Side-chain swaps in a minibinder against a Bacillales sigma factor

The target is an RNA polymerase sigma factor from Bacillales, possibly a single domain of it.

Target sequence: MTRREHIEEWFVRYSDDIYKFLVYYTRNRDVEDLVQEVFMKAIRGYEKYEGRAQPKTWLFSIARNTAIDHERKKRYLSWLPDTWLKQIKSPDGTPEEIVGKQEENQLLYASVQRLKPSYREVVILRGIKGLSPSETAEILQWSESKVNTTLHRALKTLQKSLGKETDVDGVINRVI

Starting binder sequence: MLEEALKEIEEILKEAKGFTSVEDFEKALVKAESLKDVALAIASADDPSLPFYRYEMKKAISFLSLYKELFLSE

Predicted starting complex, target first:
């Protein structure tokens, strides 16, 4: 398979899940540019992929790094709040339209955004179908034990935010 | 209108596999964006299919941009 054929296949297979990751991880409501950036990085770094067995985990690692860099730039710009506030608007394909308009979905989105980055990462990756605990560990560069422990703590934190009556695991699996 | 616009954008994306210049991609991107913008402007705000078609049109246009980048990196 050529580089072009691989990148095309990966966009078709994984772009929806990468989009979901970026929507829930970042505070940026316009994530289409970030999805494109992930695949642009995949094109430029394709030779470094040579010899890897799992393109899915490589692409999610790129998405994670892209999201981290975006969040760093966003935090830097918050020292200039007037400029940042003017740049935040509801784009076409808003988080509400992607996440859904149901109150449950919006509450989960808001609660995930309040998590510290390590909790946020593991919760989002748990919600994406087709990612195993071992794949999650590979994306995060953690042991599976750390994934399991951190997820448990993150779910407890979400439980507090969403209320005792909420089935947090059910919401994550249904919504994300 | 939404479904028709998406089909037209998807046809542009299919044709892009045969493009031979950056100008071809740039013209196609302008046309695809125009199709999306017109369809969204006409759509009823109450149409329950609106979020699906908005996402799919934006995704197809992103894919077209990806083909342009692949072309430029050759």
């Amino acid at each position: 398979m050529t580089r072009r054929e691989h990148i095309e296949e990966w966009f078709v297979r994984y772009s929806d899940d990468i989009y979901k990751f970026l929507v829930y991880y970042t505070r940026n409501r316009d994530v289409e540019d970030l999805v494109q950036e992930v695949f642009m990085k995949a094109i430029r770094g394709y030779e470094k992929y040579e010899g890897r067995a799992q393109p899915k985990t490589w692409l999610f690692s790129i998405a994670r790094n892209t999201a981290i860099d975006h969040e760093r730039k966003k935090r830097y710009l918050s020292w200039l709040p007037d400029t940042w506030l003017k740049q935040i608007k509801s784009p076409d394909g808003t988080p509400e339209e992607i996440v859904g308009k149901q109150e449950e979905n919006q509450l989960l989105y808001a609660s995930v955004q309040r998590l510290k980055p390590s909790y946020r990462e593991v919760v989002i990756l748990r919600g994406i179908k087709g990612l195993s605990p071992s794949e999650t560990a590979e994306i995060l560069q953690w042991s599976e034990s750390k994934v399991n422990t951190t997820l448990h703590r993150a779910l407890k934190t979400l439980q507090k935010s969403l209320g005792k009556e909420t089935d947090v695991d059910g919401v994550i699996n249904r919504v994300i | 209108m939404l479904e028709e616009a998406l089909k037209e954008i998807e046809e542009i994306l299919k044709e892009a596999k045969g493009f031979t210049s950056v100008e071809d991609f740039e013209k196609a991107l302008v046309k695809a964006e125009s199709l999306k913008d017109v369809a969204l402007a006409i759509a009823s705000a109450d149409d329950p299919s609106l979020p699906f078609y908005r996402y799919e049109m934006k995704k197809a246009i992103s894919f077209l941009s990806l083909y342009k980048e692949l072309f430029l990196s050759e």

All structures and effects described here come from a prediction model, and real binding may differ.

Mutant 1. The swap is K17Y, in the binder's first helix, where the lysine only grazes the target's R4. The mutant scores far below the parent sequence, which for now is the starting binder. The model can no longer place the binder with confidence, so there are no new contacts to read. Losing a positive charge near the target's E8, or adding a rigid ring there, may be responsible, but so faint an original contact does not explain so large an effect. K17 stays.

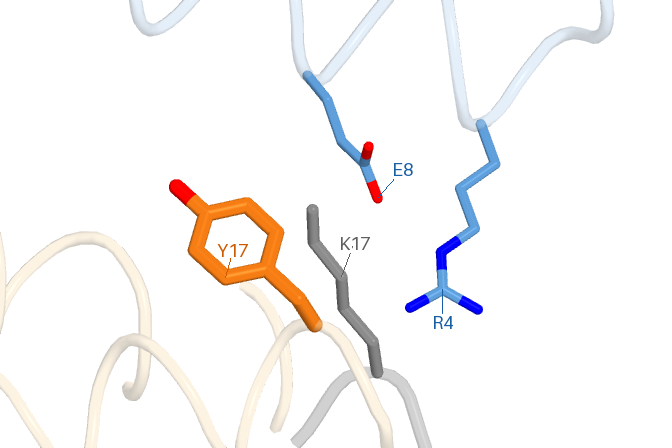
K17Y, laid onto the parent's pose, near target R4 and E8, with the old side chain in gray, the new one in orange and target residues in blue. These views use one predicted model apiece and draw its polar contacts as dashes; the discussion ignores those that don't recur across predictions.

Mutant 2. K58E reverses a charge on the binder's third helix, where K58 lies against the target's E32 and forms a salt bridge with it. The modelled interaction gets weaker. The new glutamate still rests against E32, which brings negative charges close together. Repulsion in place of attraction is the likely cause, and the parent sequence keeps its lysine.

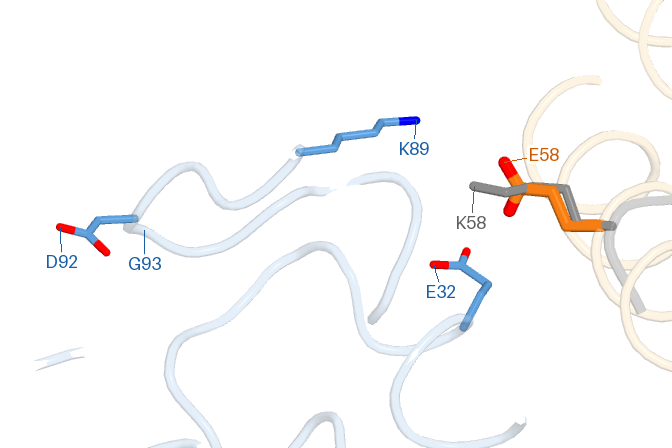
K58E with target E32, K89, D92 and G93.

Mutant 3. P51E+Y55E puts two acids into the third helix. The binder's P51 just brushes target E97, while its Y55 hydrogen bonds to target D16 and packs against D16, Y19 and I98. The pair is expected to hurt badly, and no reliable binding pose emerges. Both glutamates would sit near acidic target residues, and the tyrosine's packing surface is gone as well. Either change could contribute, and neither is carried forward.

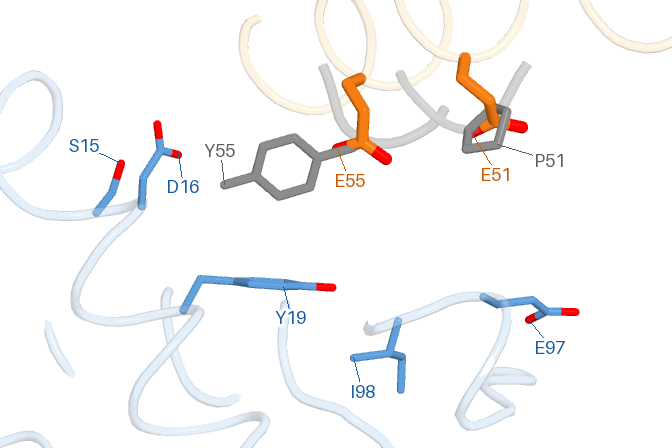
P51E+Y55E with target S15, D16, Y19, E97 and I98.

Mutant 4. F63Y+L70F enlarges two hydrophobic side chains on the same helix. In the parent sequence, F63 rests on the target's E8, F11 and V12, and L70 rests on its R4, I7 and I43. This mutant scores far below the parent, with the binder's placement left uncertain. A hydroxyl at 63 could be costly to bury, and a ring at 70 could fit poorly where a leucine sat. The two effects cannot be separated here, and both swaps are dropped.

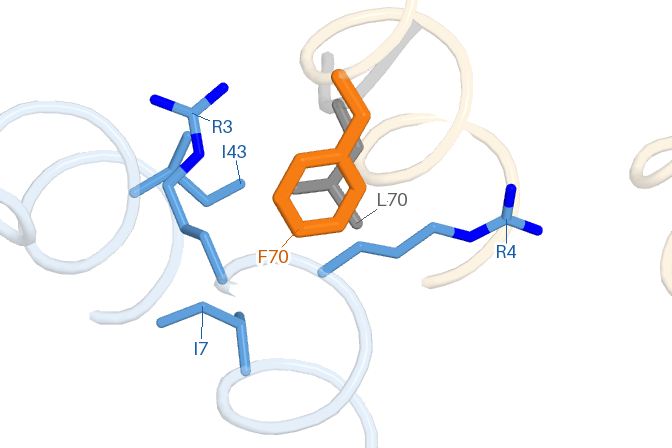
The L70F swap with target R3, R4, I7 and I43.

Mutant 5. Y55R replaces the binder tyrosine that hydrogen bonds to target D16 and lies against D16, Y19 and I98. The modelled interaction is essentially unchanged. The arginine forms salt bridges with D16 and E32 and still packs on Y19. Nearby, the binder's S62 gains a hydrogen bond to E32, while its K58 loses the salt bridge to that residue. Gains and losses seem to cancel, a reminder that new salt bridges need not add up to a better design. The parent sequence keeps Y55.

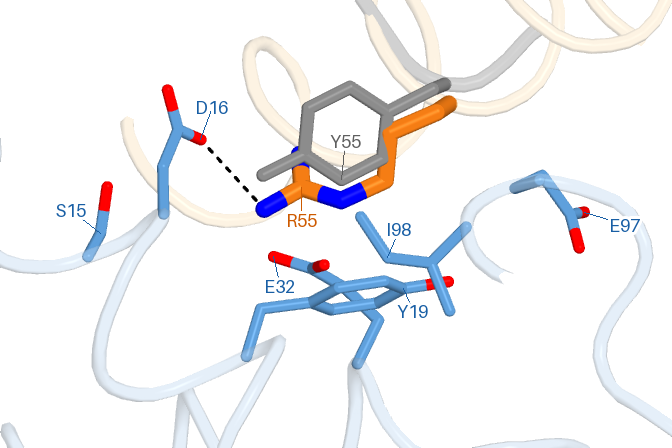
Y55R with target S15, D16, Y19, E32, E97 and I98.

Mutant 6. F63M+L70N changes the binder's F63, which covers target E8, F11 and V12, and its L70, which covers R4, I7 and I43. Together the swaps weaken the modelled interaction. The methionine holds on to E8 and F11. The asparagine hydrogen bonds to R3 and packs on R4, but leaves both isoleucines. Elsewhere, binder K17 gains a salt bridge to target E8, S62 a hydrogen bond to Q36 and Y67 a contact with R4, while S73 loses a hydrogen bond to R3. The added polar contacts probably fail to repay the lost hydrophobic packing, though the blame cannot be fixed on one swap. The parent sequence stands.

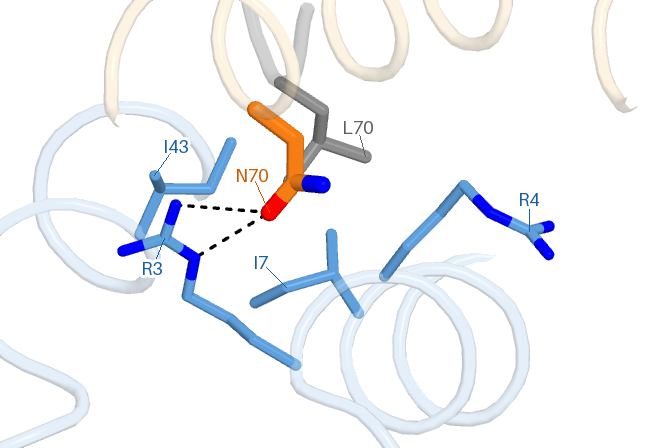
The L70N swap with target R3, R4, I7 and I43.

Mutant 7. K17R exchanges one basic residue for another at the first-helix position that skims the target's R4. The mutant scores level with the parent sequence. The arginine reaches the target's E8 and makes a salt bridge, which may be worth little at the interface's edge, where water competes for charges. Set beside K17Y, this suggests that the position suits a flexible, positive side chain. The lysine is retained.

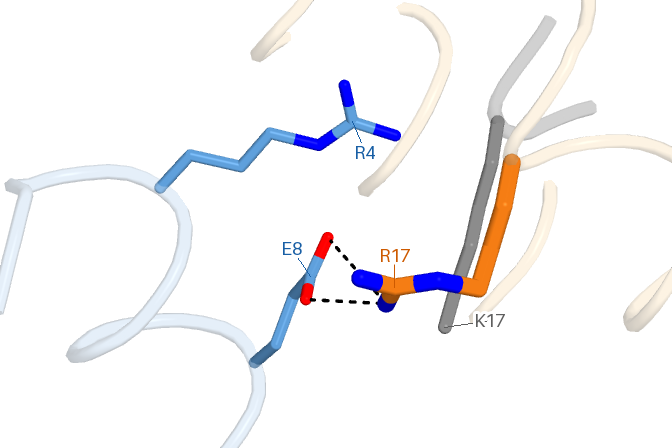
K17R with target R4 and E8.

Mutant 8. S65G removes the side chain of a third-helix serine that is only in passing contact with the target's Q36 and M40. The swap is expected neither to help nor to hurt. Glycine keeps the same marginal contacts, so the serine hydroxyl appears to contribute little. The parent sequence is left as it is.

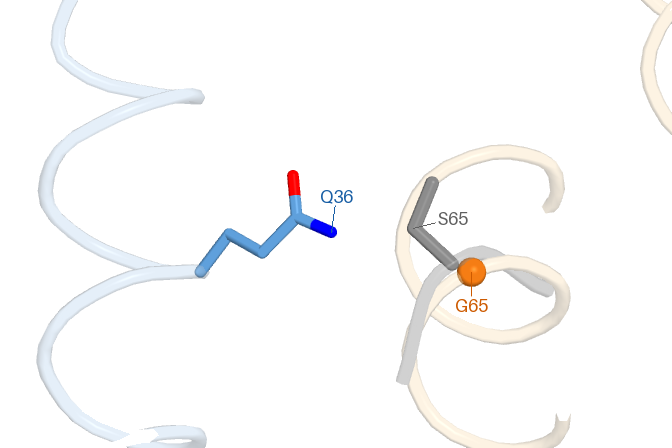
S65G with target Q36.

Mutant 9. F63M+S65N alters the binder phenylalanine that packs on target E8, F11 and V12, along with the serine that hardly reaches Q36 and M40. The modelled interaction gets stronger. M63 lies against E8 and F11, and N65 now both packs on Q36 and hydrogen bonds to it. The binder's K17 gains a salt bridge to target E8, Y67 a hydrogen bond to E8 and S62 a contact with F11, while L66 comes away from I7. Asparagine's amide plausibly reaches a partner that serine could not, and the flexible methionine may let the helix settle differently. Neither swap is tested alone, so the credit belongs to the pair. This mutant becomes the parent sequence.

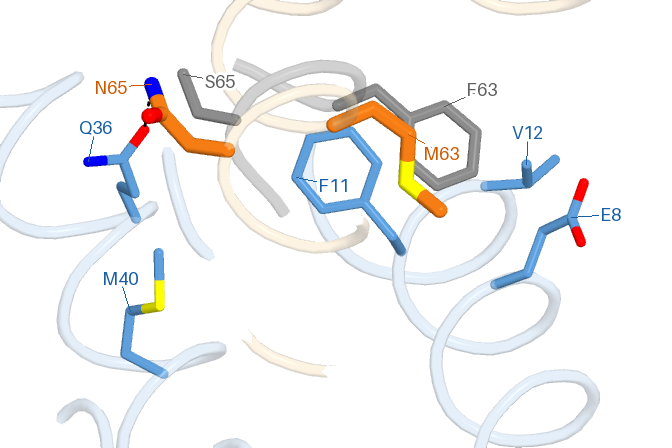
F63M+S65N with target E8, F11, V12, Q36 and M40.

Mutant 10. L70F+E74N acts on the binder's C-terminal end. In the new parent, L70 nestles against the target's R3, R4, I7 and I43, and the final residue, E74, lightly touches R3 and R4. The result is a much weaker modelled interaction. F70 keeps R4, I7 and I43 but loses R3, N74 has no lasting contact, and the binder's S73 loses its backbone hydrogen bond to R3. The ring may push this end of the helix away from R3, and removing an acid beside the target's arginines may cost some attraction. L70F is also part of mutant 4, which adds suspicion without proving the case. Both swaps are discarded.

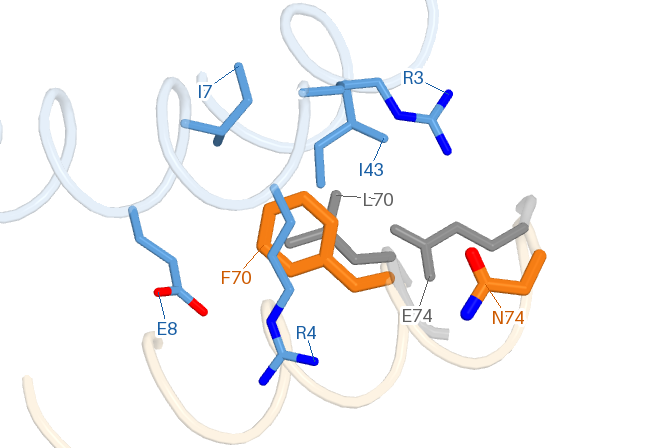
L70F+E74N with target R3, R4, I7, E8 and I43.

Mutant 11. K59L+L66M changes the middle of the binding helix. The binder's K59 lies along target F11 and forms a salt bridge with D16, while its L66 sits on a hydrophobic patch made of F11, F39, M40 and I43. This combination is expected to hurt severely, and the model finds no convincing way to dock the binder. Lysine can offer both a greasy stem and a charged tip, and leucine cannot replace the tip. Methionine may also fit the patch less well than the branched leucine. Which matters more is unresolved, and the parent sequence keeps K59 and L66.

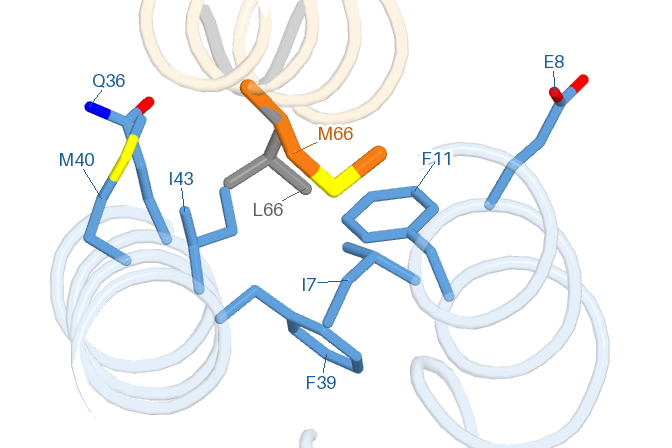
The L66M swap with target I7, E8, F11, Q36, F39, M40 and I43.

Mutant 12. P51I replaces the binder proline that sits at the fringe of the target's E97. The modelled interaction holds steady. Isoleucine makes the same glancing contact, so its hydrophobic bulk seems to find nothing useful to cover. Since the proline can go without a penalty, its loss alone is unlikely to explain mutant 3, although an acid here could still be harmful. P51 remains.

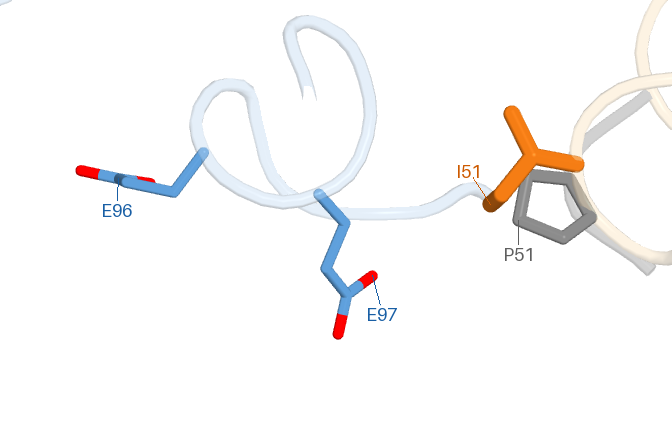
P51I with target E96 and E97.

Mutant 13. L70Q+E74Y swaps the binder leucine that packs on target R3, R4, I7 and I43, and the terminal glutamate that skirts R3 and R4. The mutant scores far below the parent sequence. Q70 hydrogen bonds to the backbone of R4 and still touches R4, I7 and I43, while Y74 only brushes R3. A polar amide is probably a poor partner for isoleucines even when it stays in contact with them. As in mutant 10, the terminal acid is also lost and may share the blame. Neither swap is kept.

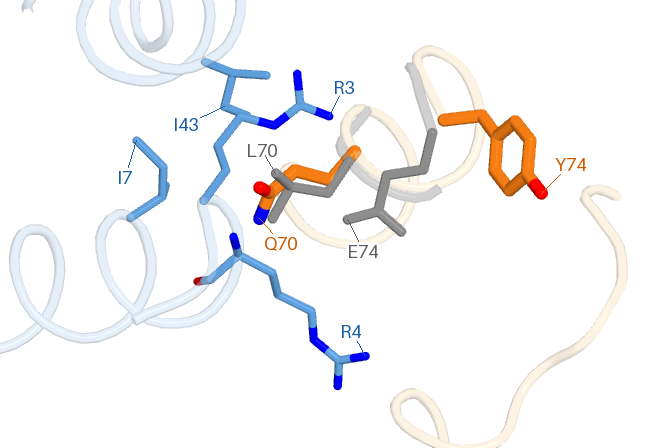
L70Q+E74Y with target R3, R4, I7 and I43.

Mutant 14. L66I puts an isomer in place of the binder leucine that covers the target's F11, F39, M40 and I43. No clear change in binding is predicted. I66 packs on F11 and F39 but gives up M40 and I43, and the binder's L70 slips off R3. Keeping a branched hydrophobic group against the phenylalanines may be what matters most here. The parent sequence retains leucine.

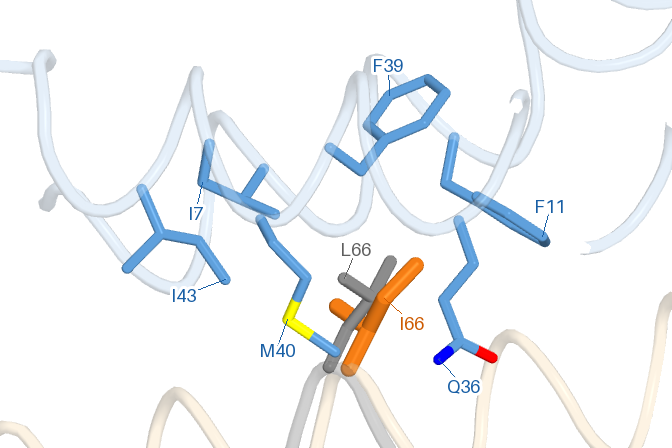
L66I with target I7, F11, Q36, F39, M40 and I43.

Mutant 15. S62T adds a methyl group to a third-helix serine that rests on the target's F11. The mutant scores above the parent sequence. Threonine keeps the F11 contact and also packs against Q36, so the methyl probably fills a small gap between the helix and the target while the hydroxyl is preserved. Because the swap comes alone, the predicted gain can be assigned to it, and it is carried forward.

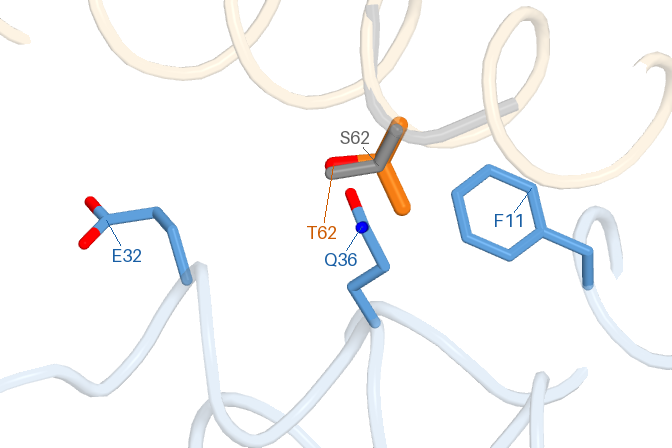
S62T with target F11, E32 and Q36.

The best design overall is therefore S62T+F63M+S65N, whose modelled interaction is far stronger than the starting binder's and whose interface is predicted with confidence.

Final binder sequence: MLEEALKEIEEILKEAKGFTSVEDFEKALVKAESLKDVALAIASADDPSLPFYRYEMKKAITMLNLYKELFLSE

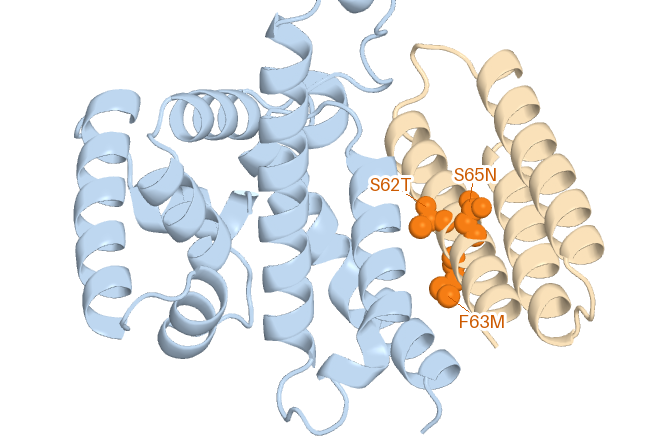
The final complex, with the target in pale blue, the binder in pale orange and the side chains that differ from the start as orange spheres.

The predictions favor a binder that lays one helix across the target's hydrophobic patch. Binder K59, T62, M63 and L66 gather around target F11, and L66 also covers F39, M40 and I43, with E69 resting on the last two. Position 66 accepts leucine or isoleucine, and threonine is preferred to serine at 62. Methionine at 63 is favored together with asparagine at 65, which hydrogen bonds to target Q36. Leucine looks safest at 70, against target I7 and I43: every mutant with an aromatic or amide side chain there scores below its parent, although each also carries a second swap.

Around this core, the predictions favor complementary charges and hydrogen bonds. Binder R54 pairs with target E97, K59 with D16, and K17 with E8, where arginine serves about as well. Position 55 takes tyrosine or arginine against target D16 and Y19, and binder Y67 and S73 hydrogen bond to target E8 and R3 respectively. The clearest things to avoid are an acid at 58, facing target E32, and tyrosine at 17. On the weaker evidence of paired swaps, it is also prudent to avoid acids at 51 and 55 and to keep the charges of K59 and E74.